# Fitting a nanobody to a mixed polar and greasy patch on thiamine-phosphate pyrophosphorylase

The target is thiamine-phosphate pyrophosphorylase from Lishizhenia, an enzyme of vitamin B1 synthesis. The chosen site poses a chemical problem. One side is a polar loop, Q75 to D79, which calls for hydrogen bonds. Next to it lie the greasy L80 and P81, then the acidic E83. Across the site, a helix offers E100, K101 and H104, with F105 just beyond and H93 nearby. A binder must satisfy all of these at once.

Everything said here about structure or binding is a model's prediction; nothing has been measured at the bench.

Target sequence: MLILFTPEQDHPQEMEIVCALFEAGLERLHLRKPGANKEVYKAYLEALPSKYCNKVYLHQHHDLKAHFPEIKLHQRNQDLPNENFKAQTTGAHSIDEALEKLEHFEEVYLSPVFPSISKPGYESRETLSIAYLAAEKRSKIIALGGISSTTIEQAKSLGYQHFALLGTVWKAEDPLEIFRQLQMLV

Starting nanobody: QVKLEESGGGLVQAGRSLRLSCAASEHLSSSYNMGWFRQAPGKERESVAVISWGGDDTSYADSVKGRFTISRDNAKKTLYLQMNSLKPEDTAVYYCAAGSIWKRSKLSWGQGTQVTVSS

Predicted starting complex, target first:
Amino acid sequence: MLILFTPEQDHPQEMEIVCALFEAGLERLHLRKPGANKEVYKAYLEALPSKYCNKVYLHQHHDLKAHFPEIKLHQRNQDLPNENFKAQTTGAHSIDEALEKLEHFEEVYLSPVFPSISKPGYESRETLSIAYLAAEKRSKIIALGGISSTTIEQAKSLGYQHFALLGTVWKAEDPLEIFRQLQMLV
Amino acid sequence: QVKLEESGGGLVQAGRSLRLSCAASEHLSSSYNMGWFRQAPGKERESVAVISWGGDDTSYADSVKGRFTISRDNAKKTLYLQMNSLKPEDTAVYYCAAGSIWKRSKLSWGQGTQVTVSS
């Protein structure tokens, strides 16, 4: 499964690209606009064709689910629990954390699978191989961080079946072409 | 239930800094996130900043971005809020909160510490 996160910087063709990727077989969109107010998120959901709303996971302003009942919810790794809205997914930075969270969430995004080499502490980071886990557990863990056409085969060898995309899509000259290439590799 | 105790509040001039601390009564497991909230008179309690157990993931209210920094020291069981460039609008009771990430249950709250920013 290929999953897309919305870009950290606004993209001038963002909605066109998102819709084109859904038509090409994108299975999930994570709507994540850090620090944006509720009206930004609401406008995004209003602009999206309603047939795709059941493929959207909302990161902030979870009360918008009352207006868009088909959307799903993501609890950010730093979030405190929301007593009114249950999230289906969350993030984790270690395998032990991910396994613990799978007791309470449907799926967990494990990151960074491919951390930046230039970041402090890169050499001390745990290798996030899930290949030793039972297939049931592996099917609920999604690879996030550094997923590209050059790393996705390595992510598969680490035991991942599901891959979250961000910079690879949004920095590409042709997002649809890179997405189709990644589809052939999954 | 974890007991939380805030400290470091007080009266401070606009433009100055203040550091809040929150002591937890026991070590929190990796399932607990923490945050700072505030409530000004006549307003609803609002989130100021939140931080993951490992400290790698944080987020801030727009009104405090670039001025406030959340951090935690799990060995000392302490949460911090460094508040720089304080404004009169930052006047509020500041609450520490902690919650287990896997249930829709109530948060553990501290008693609050008053921060008053004079112009």

Residues are numbered sequentially along each chain, not by an antibody scheme. The starting nanobody is the first incumbent, and each candidate is compared with the incumbent of the moment.

## 1. V50N/I101L

The first candidate carries two substitutions. In CDR2, V50 packs against the target's Q78 and L80. In CDR3, I101 packs against the target's K101 and makes a backbone hydrogen bond to Q75.

If V50N/I101L is made, the binder is predicted to bind the target about equally well, so the incumbent stays. N50 keeps Q78 but loses L80, as might be expected of a polar side chain beside a greasy one. L101 keeps K101 but loses the bond to Q75. Binder S59 now packs on Q78, which may offset part of the loss.

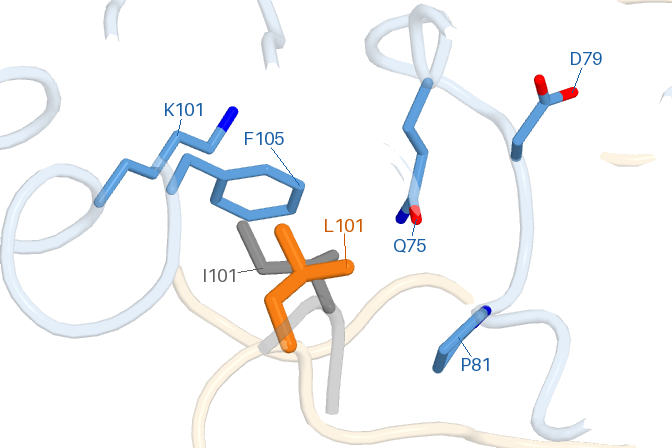
I101L in close-up, with the old side chain in gray, the new one in orange and target residues, including Q75 and K101, in blue. Throughout, dashed lines are the polar contacts of just the one model drawn; some don't hold up in repeat predictions, and the text doesn't count them.

## 2. S30D/I101F

S30, in CDR1, hydrogen-bonds to the target's E100. I101 is in its original role, touching K101 and Q75. This candidate changes both.

With S30D/I101F in place, the binder is predicted to underperform the incumbent, which is retained. The model does not settle on a trustworthy placement, so no new contacts can be read. Aspartate beside the target's E100 puts two negative charges close together, a plausible cost, but the share due to I101F is unknown.

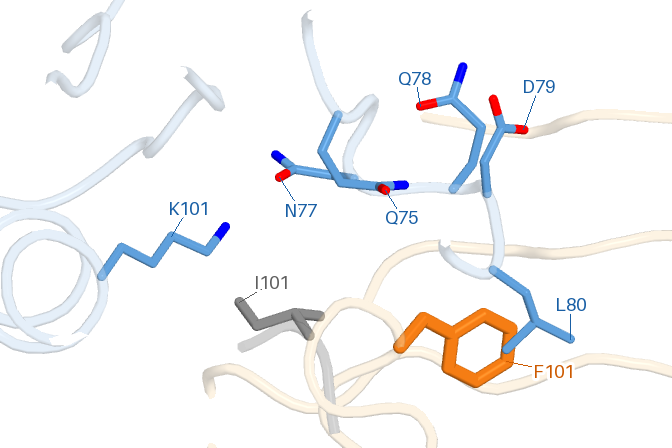
I101F in close-up, with target residues Q75, L80 and K101 among those drawn.

## 3. W102R

W102 sits in CDR3 and packs on the target's H104. Here arginine replaces it.

In the W102R variant, the interaction with the target is predicted to be strengthened, and this candidate becomes the incumbent. R102 still packs on H104, and it adds packing and a salt bridge to E100. Elsewhere, binder L107 gives up its contact with P81. The likely reason for the gain is charge: a positive side chain meets an acidic one.

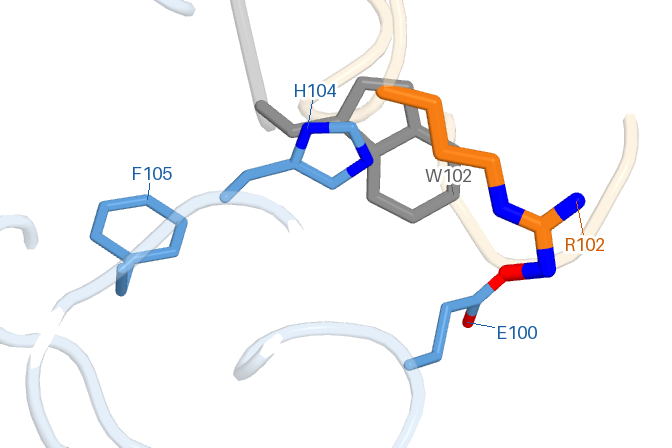
W102R in close-up, with target residues E100, H104 and F105.

## 4. A98S

A98, at the start of CDR3, makes only slight contact with the target's L80. The substitution adds a single hydroxyl group.

Regarding the target, the A98S variant is predicted to be a far worse binder than the incumbent, which therefore stands. The variant's pose is too uncertain to interpret. A polar group near L80 may be unwelcome, but the contacts do not account for so large a drop.

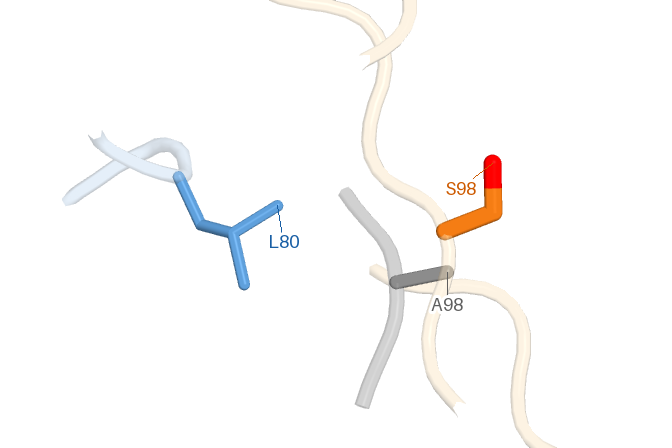
A98S in close-up, with target residue L80.

## 5. S59Q/S100A

S59, in CDR2, hydrogen-bonds to the target's R76 and packs on Q78. S100, in CDR3, grazes P81. Both are replaced together.

If the incumbent is edited by S59Q/S100A, it is expected to bind the target far less strongly, and the edits are dropped. No dependable contacts emerge for either new residue. Glutamine is much longer than serine and may not fit the space at 59, though the pair leaves the blame undivided.

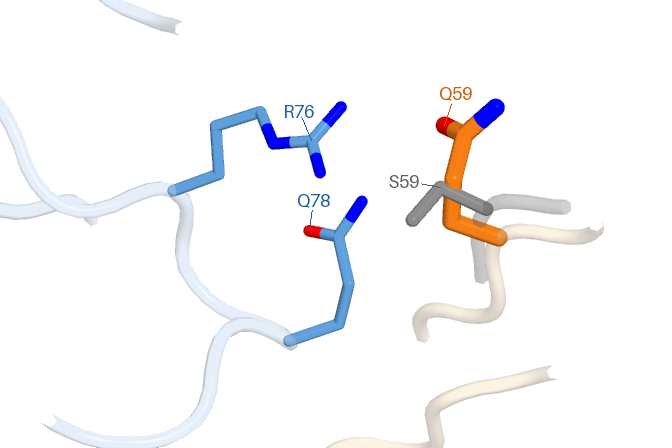
S59Q in close-up, with target residues R76 and Q78.

## 6. S31R

S31, in CDR1, lies at the edge of the interface, with little more than a glancing touch on the target's E100. Arginine is longer and positively charged.

If S31R is made, the binder is predicted to bind the target about as well as before, so the incumbent is unchanged. R31 does pack on E100. Binder W53 reaches E97, R104 packs on K86, and the backbone of R102 bonds to H104. Against that, N33 loses its bond to the backbone of Q78, and T58 loses its own backbone bond to Q78. Gains near the helix may simply be paid for at the polar loop.

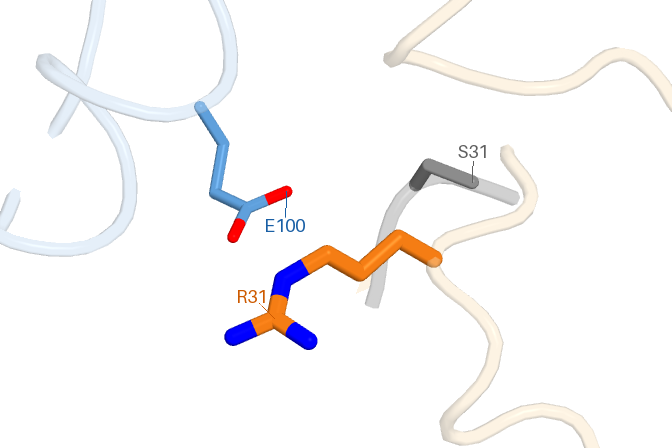
S31R in close-up, with target residue E100.

## 7. N33L/G99S

N33, in CDR1, is a hub: its side chain hydrogen-bonds to the backbone of the target's N77, Q78 and D79, and it packs on Q78. G99, in CDR3, only skims L80 and P81. Leucine and serine take their places.

With N33L/G99S in place, the binder is predicted to underperform the incumbent by a wide margin, and the incumbent is kept. The modelled interface is not reliable enough to list contacts. Leucine's side chain cannot hydrogen-bond, so the loop probably loses its partner; what G99S contributes is untested.

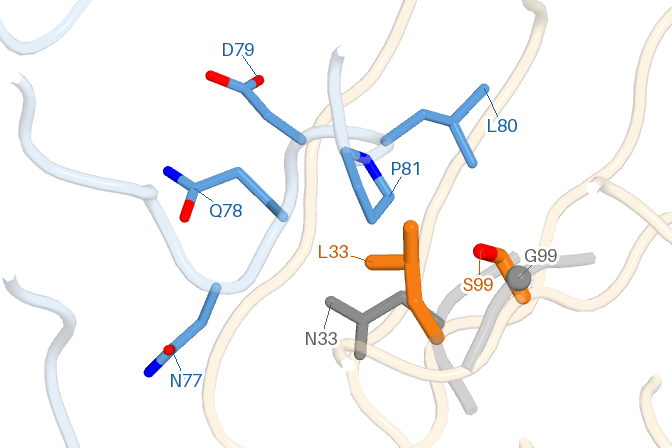
N33L and G99S in close-up, with target residues N77, Q78, D79, L80 and P81.

## 8. N33Y/D57Y

Position 33 is changed again, now to tyrosine, which can hydrogen-bond. D57, in CDR2, also becomes tyrosine; the aspartate bonds to the target's N77 and H93 and packs on both, as well as on Q78.

In the N33Y/D57Y variant, the interaction with the target is predicted to be greatly weakened, and neither edit is carried forward. Once more the model cannot place the new side chains with confidence. Tyrosine is far bulkier than either residue it replaces, which may be the difficulty, but the two sites cannot be judged separately.

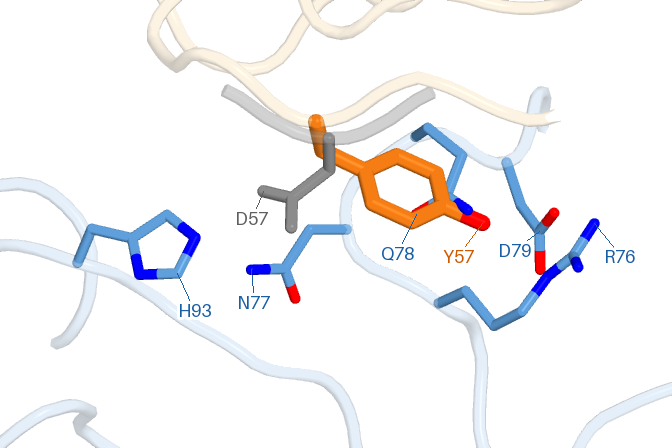
D57Y in close-up, the variant laid onto the earlier design's pose, with target residues N77, Q78 and H93 among those drawn.

## 9. N33V/I51Q

The hub at N33 is now given valine, which is smaller than leucine or tyrosine. I51, in CDR2, has only a faint contact with the target's Q78 and becomes glutamine.

Regarding the target, the N33V/I51Q variant is predicted to be a far worse binder than the incumbent, which holds its place. The new contacts remain unresolved. Valine, like leucine, has no side-chain hydrogen bond to offer the loop, a likely handicap, although I51Q may share the responsibility.

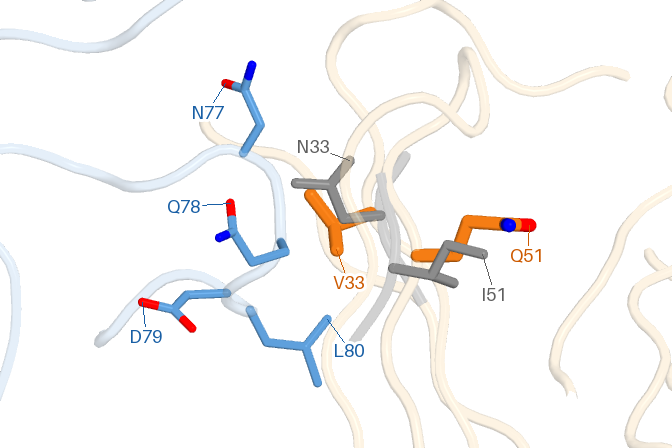
N33V and I51Q in close-up, with target residues N77, Q78, D79 and L80.

## 10. S105P/K106S

Attention shifts to the far end of CDR3. S105 has no steady contact with the target, and K106 only brushes E83. They become proline and serine.

If the incumbent is edited by S105P/K106S, it is predicted to bind the target far more strongly, and the pair is carried forward. P105 packs on P81, E83 and K86, while S106 lightly touches P81 and E83. Binder I101 now packs on Q75 and P81 and makes a backbone bond to K86. Some bonds disappear: N33 to the backbone of Q78, T58's backbone to Q78, and S59 to R76. The broader nonpolar contact around P81 probably helps, but the two edits share the credit.

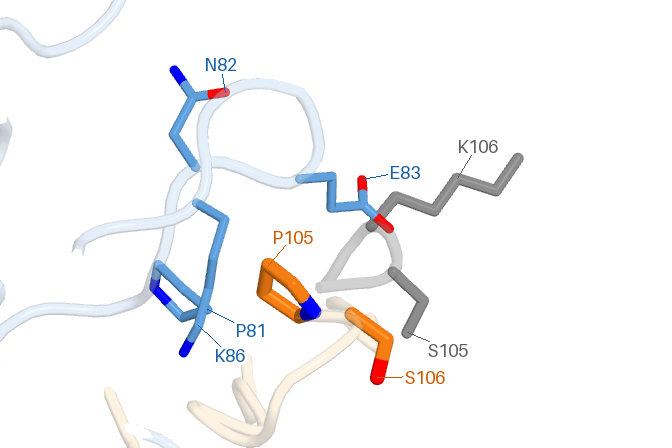
S105P and K106S in close-up, the old binder laid onto the new pose, with target residues P81, N82, E83 and K86.

## 11. D57T

D57 is now tested alone. In the incumbent it hydrogen-bonds to the target's N77 and H93 and packs on N77 and Q78. Threonine is similar in size but uncharged.

If D57T is made, the binder is predicted to bind the target far worse, so D57 remains. T57 keeps the packing but neither hydrogen bond. Binder D56 picks up a bond to H93, S29 one to E100, and V50 packs on D79; N33 loses its packing on Q78, and S59 its bond there. The missing negative charge is a likely cause, one the new bonds do not make good.

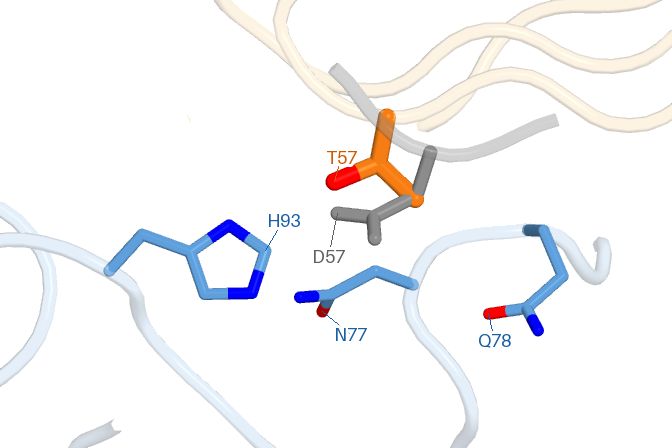
D57T in close-up, with target residues N77, Q78 and H93.

## 12. K103S

K103, in CDR3, packs its long side chain on the target's H104. Serine is much shorter.

With K103S in place, the binder is predicted to underperform the incumbent by a large margin, and the lysine is kept. S103 scarcely reaches H104. Binder S52 gains packing on N77, but I101 loses its contact with Q75, and both I101 and R102 lose backbone bonds to K86. Lost reach is the simplest explanation.

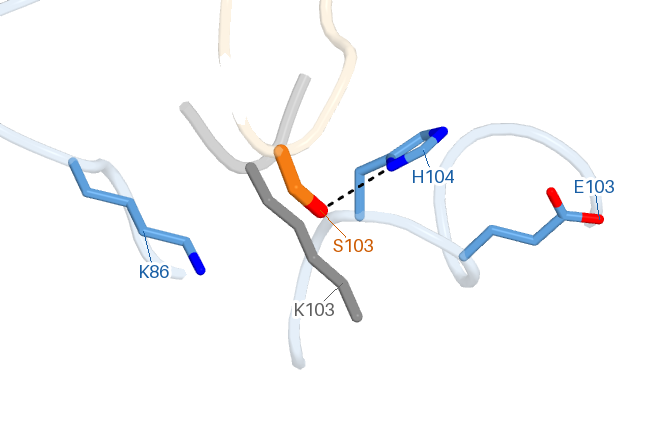
K103S in close-up, with target residues K86, E103 and H104.

## 13. D56F

D56 neighbors the crucial D57 but has only marginal contact with the target's H93. Phenylalanine brings an aromatic ring in place of the charge.

In the D56F variant, the interaction with the target is predicted to be roughly preserved, and the incumbent does not change. F56 packs on H93, yet this brings no clear gain; losing the acid's charge beside a histidine may cancel it.

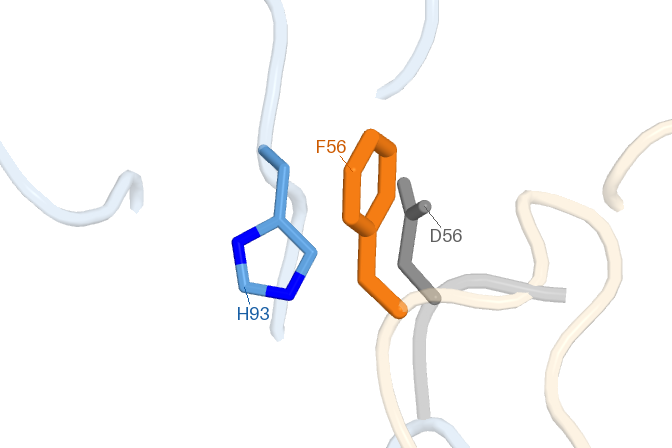
D56F in close-up, with target residue H93.

## 14. R102W/P105G

Two positions are revisited. R102 packs on the target's H104 and makes a backbone bond to K86, its earlier salt bridge to E100 no longer listed. P105 packs on P81, E83 and K86. Tryptophan returns at 102, and glycine enters at 105.

Regarding the target, the R102W/P105G variant is predicted to be a better binder than the incumbent, and it takes over that role. W102 packs on E100, H104 and F105 and hydrogen-bonds to H104. G105 makes a backbone bond to E83. Binder I101 loses P81 and its bond to K86, while S59 trades its bond to Q78 for packing. Tryptophan's broad aromatic surface suits H104 and F105, a probable advantage, but P105G was not tried apart from it.

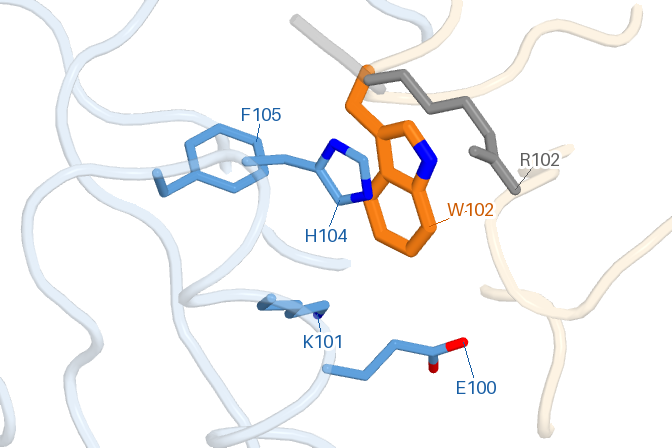
R102W in close-up, with target residues E100, K101, H104 and F105.

## 15. G105N

G105 meets the target's E83 through a backbone hydrogen bond. Asparagine adds a polar side chain there.

If the incumbent is edited by G105N, it is expected to bind the target less strongly, and glycine stays. N105 only grazes E83, without the backbone bond. Binder S59 regains its bond to Q78 but loses its packing. The added side chain may disturb the close approach that glycine allows.

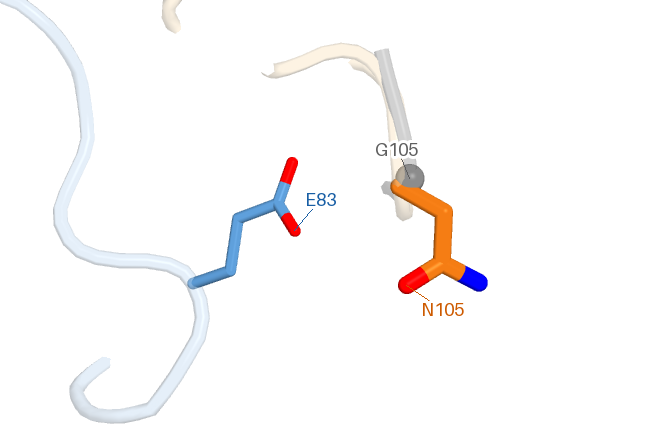
G105N in close-up, with target residue E83.

## The best design

The overall best is the R102W/P105G candidate, predicted to bind far better than the starting nanobody. Since tryptophan is back at 102, it differs from the start only by S105G and K106S.

Final nanobody: QVKLEESGGGLVQAGRSLRLSCAASEHLSSSYNMGWFRQAPGKERESVAVISWGGDDTSYADSVKGRFTISRDNAKKTLYLQMNSLKPEDTAVYYCAAGSIWKRGSLSWGQGTQVTVSS

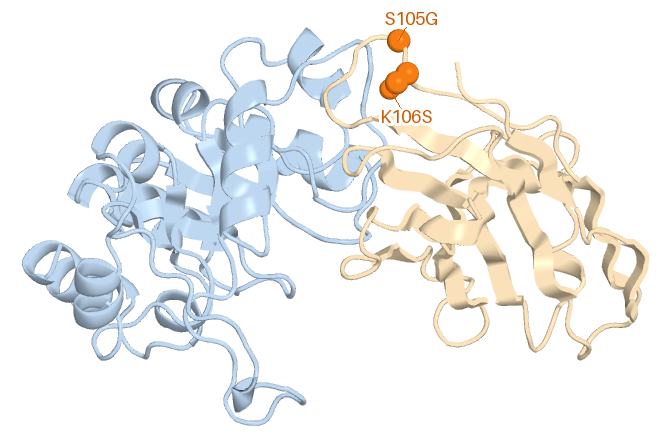
The whole final complex, with the target in pale blue, the binder in pale orange and the side chains that differ from the start as orange spheres.

## What this target wants from a binder

The predictions favor a polar, closely fitted CDR1 and CDR2 against the target's Q75 to D79 loop. Position 33 wants asparagine, whose side chain bonds to the loop's backbone; leucine, tyrosine and valine all fared far worse, though always with a partner edit. Position 57 wants an acid facing N77 and H93, and the threonine swap shows this on its own. A small serine at 59 looks prudent, on paired evidence only.

In CDR3, the predictions favor alanine at 98 and a long lysine at 103, each supported by a single substitution. Position 102 should cover E100 and H104, but its best residue seems to depend on its surroundings: arginine beat tryptophan early, and tryptophan returned successfully alongside glycine at 105. Near E83, glycine at 105 is preferred to asparagine, and serine at 106 came in with a large joint gain. Positions 31 and 56 appear tolerant, so they offer little leverage.

What to avoid, on these predictions, is bulky or nonpolar replacement at 33, loss of the charge at 57, a shortened side chain at 103, and probably extra negative charge beside E100.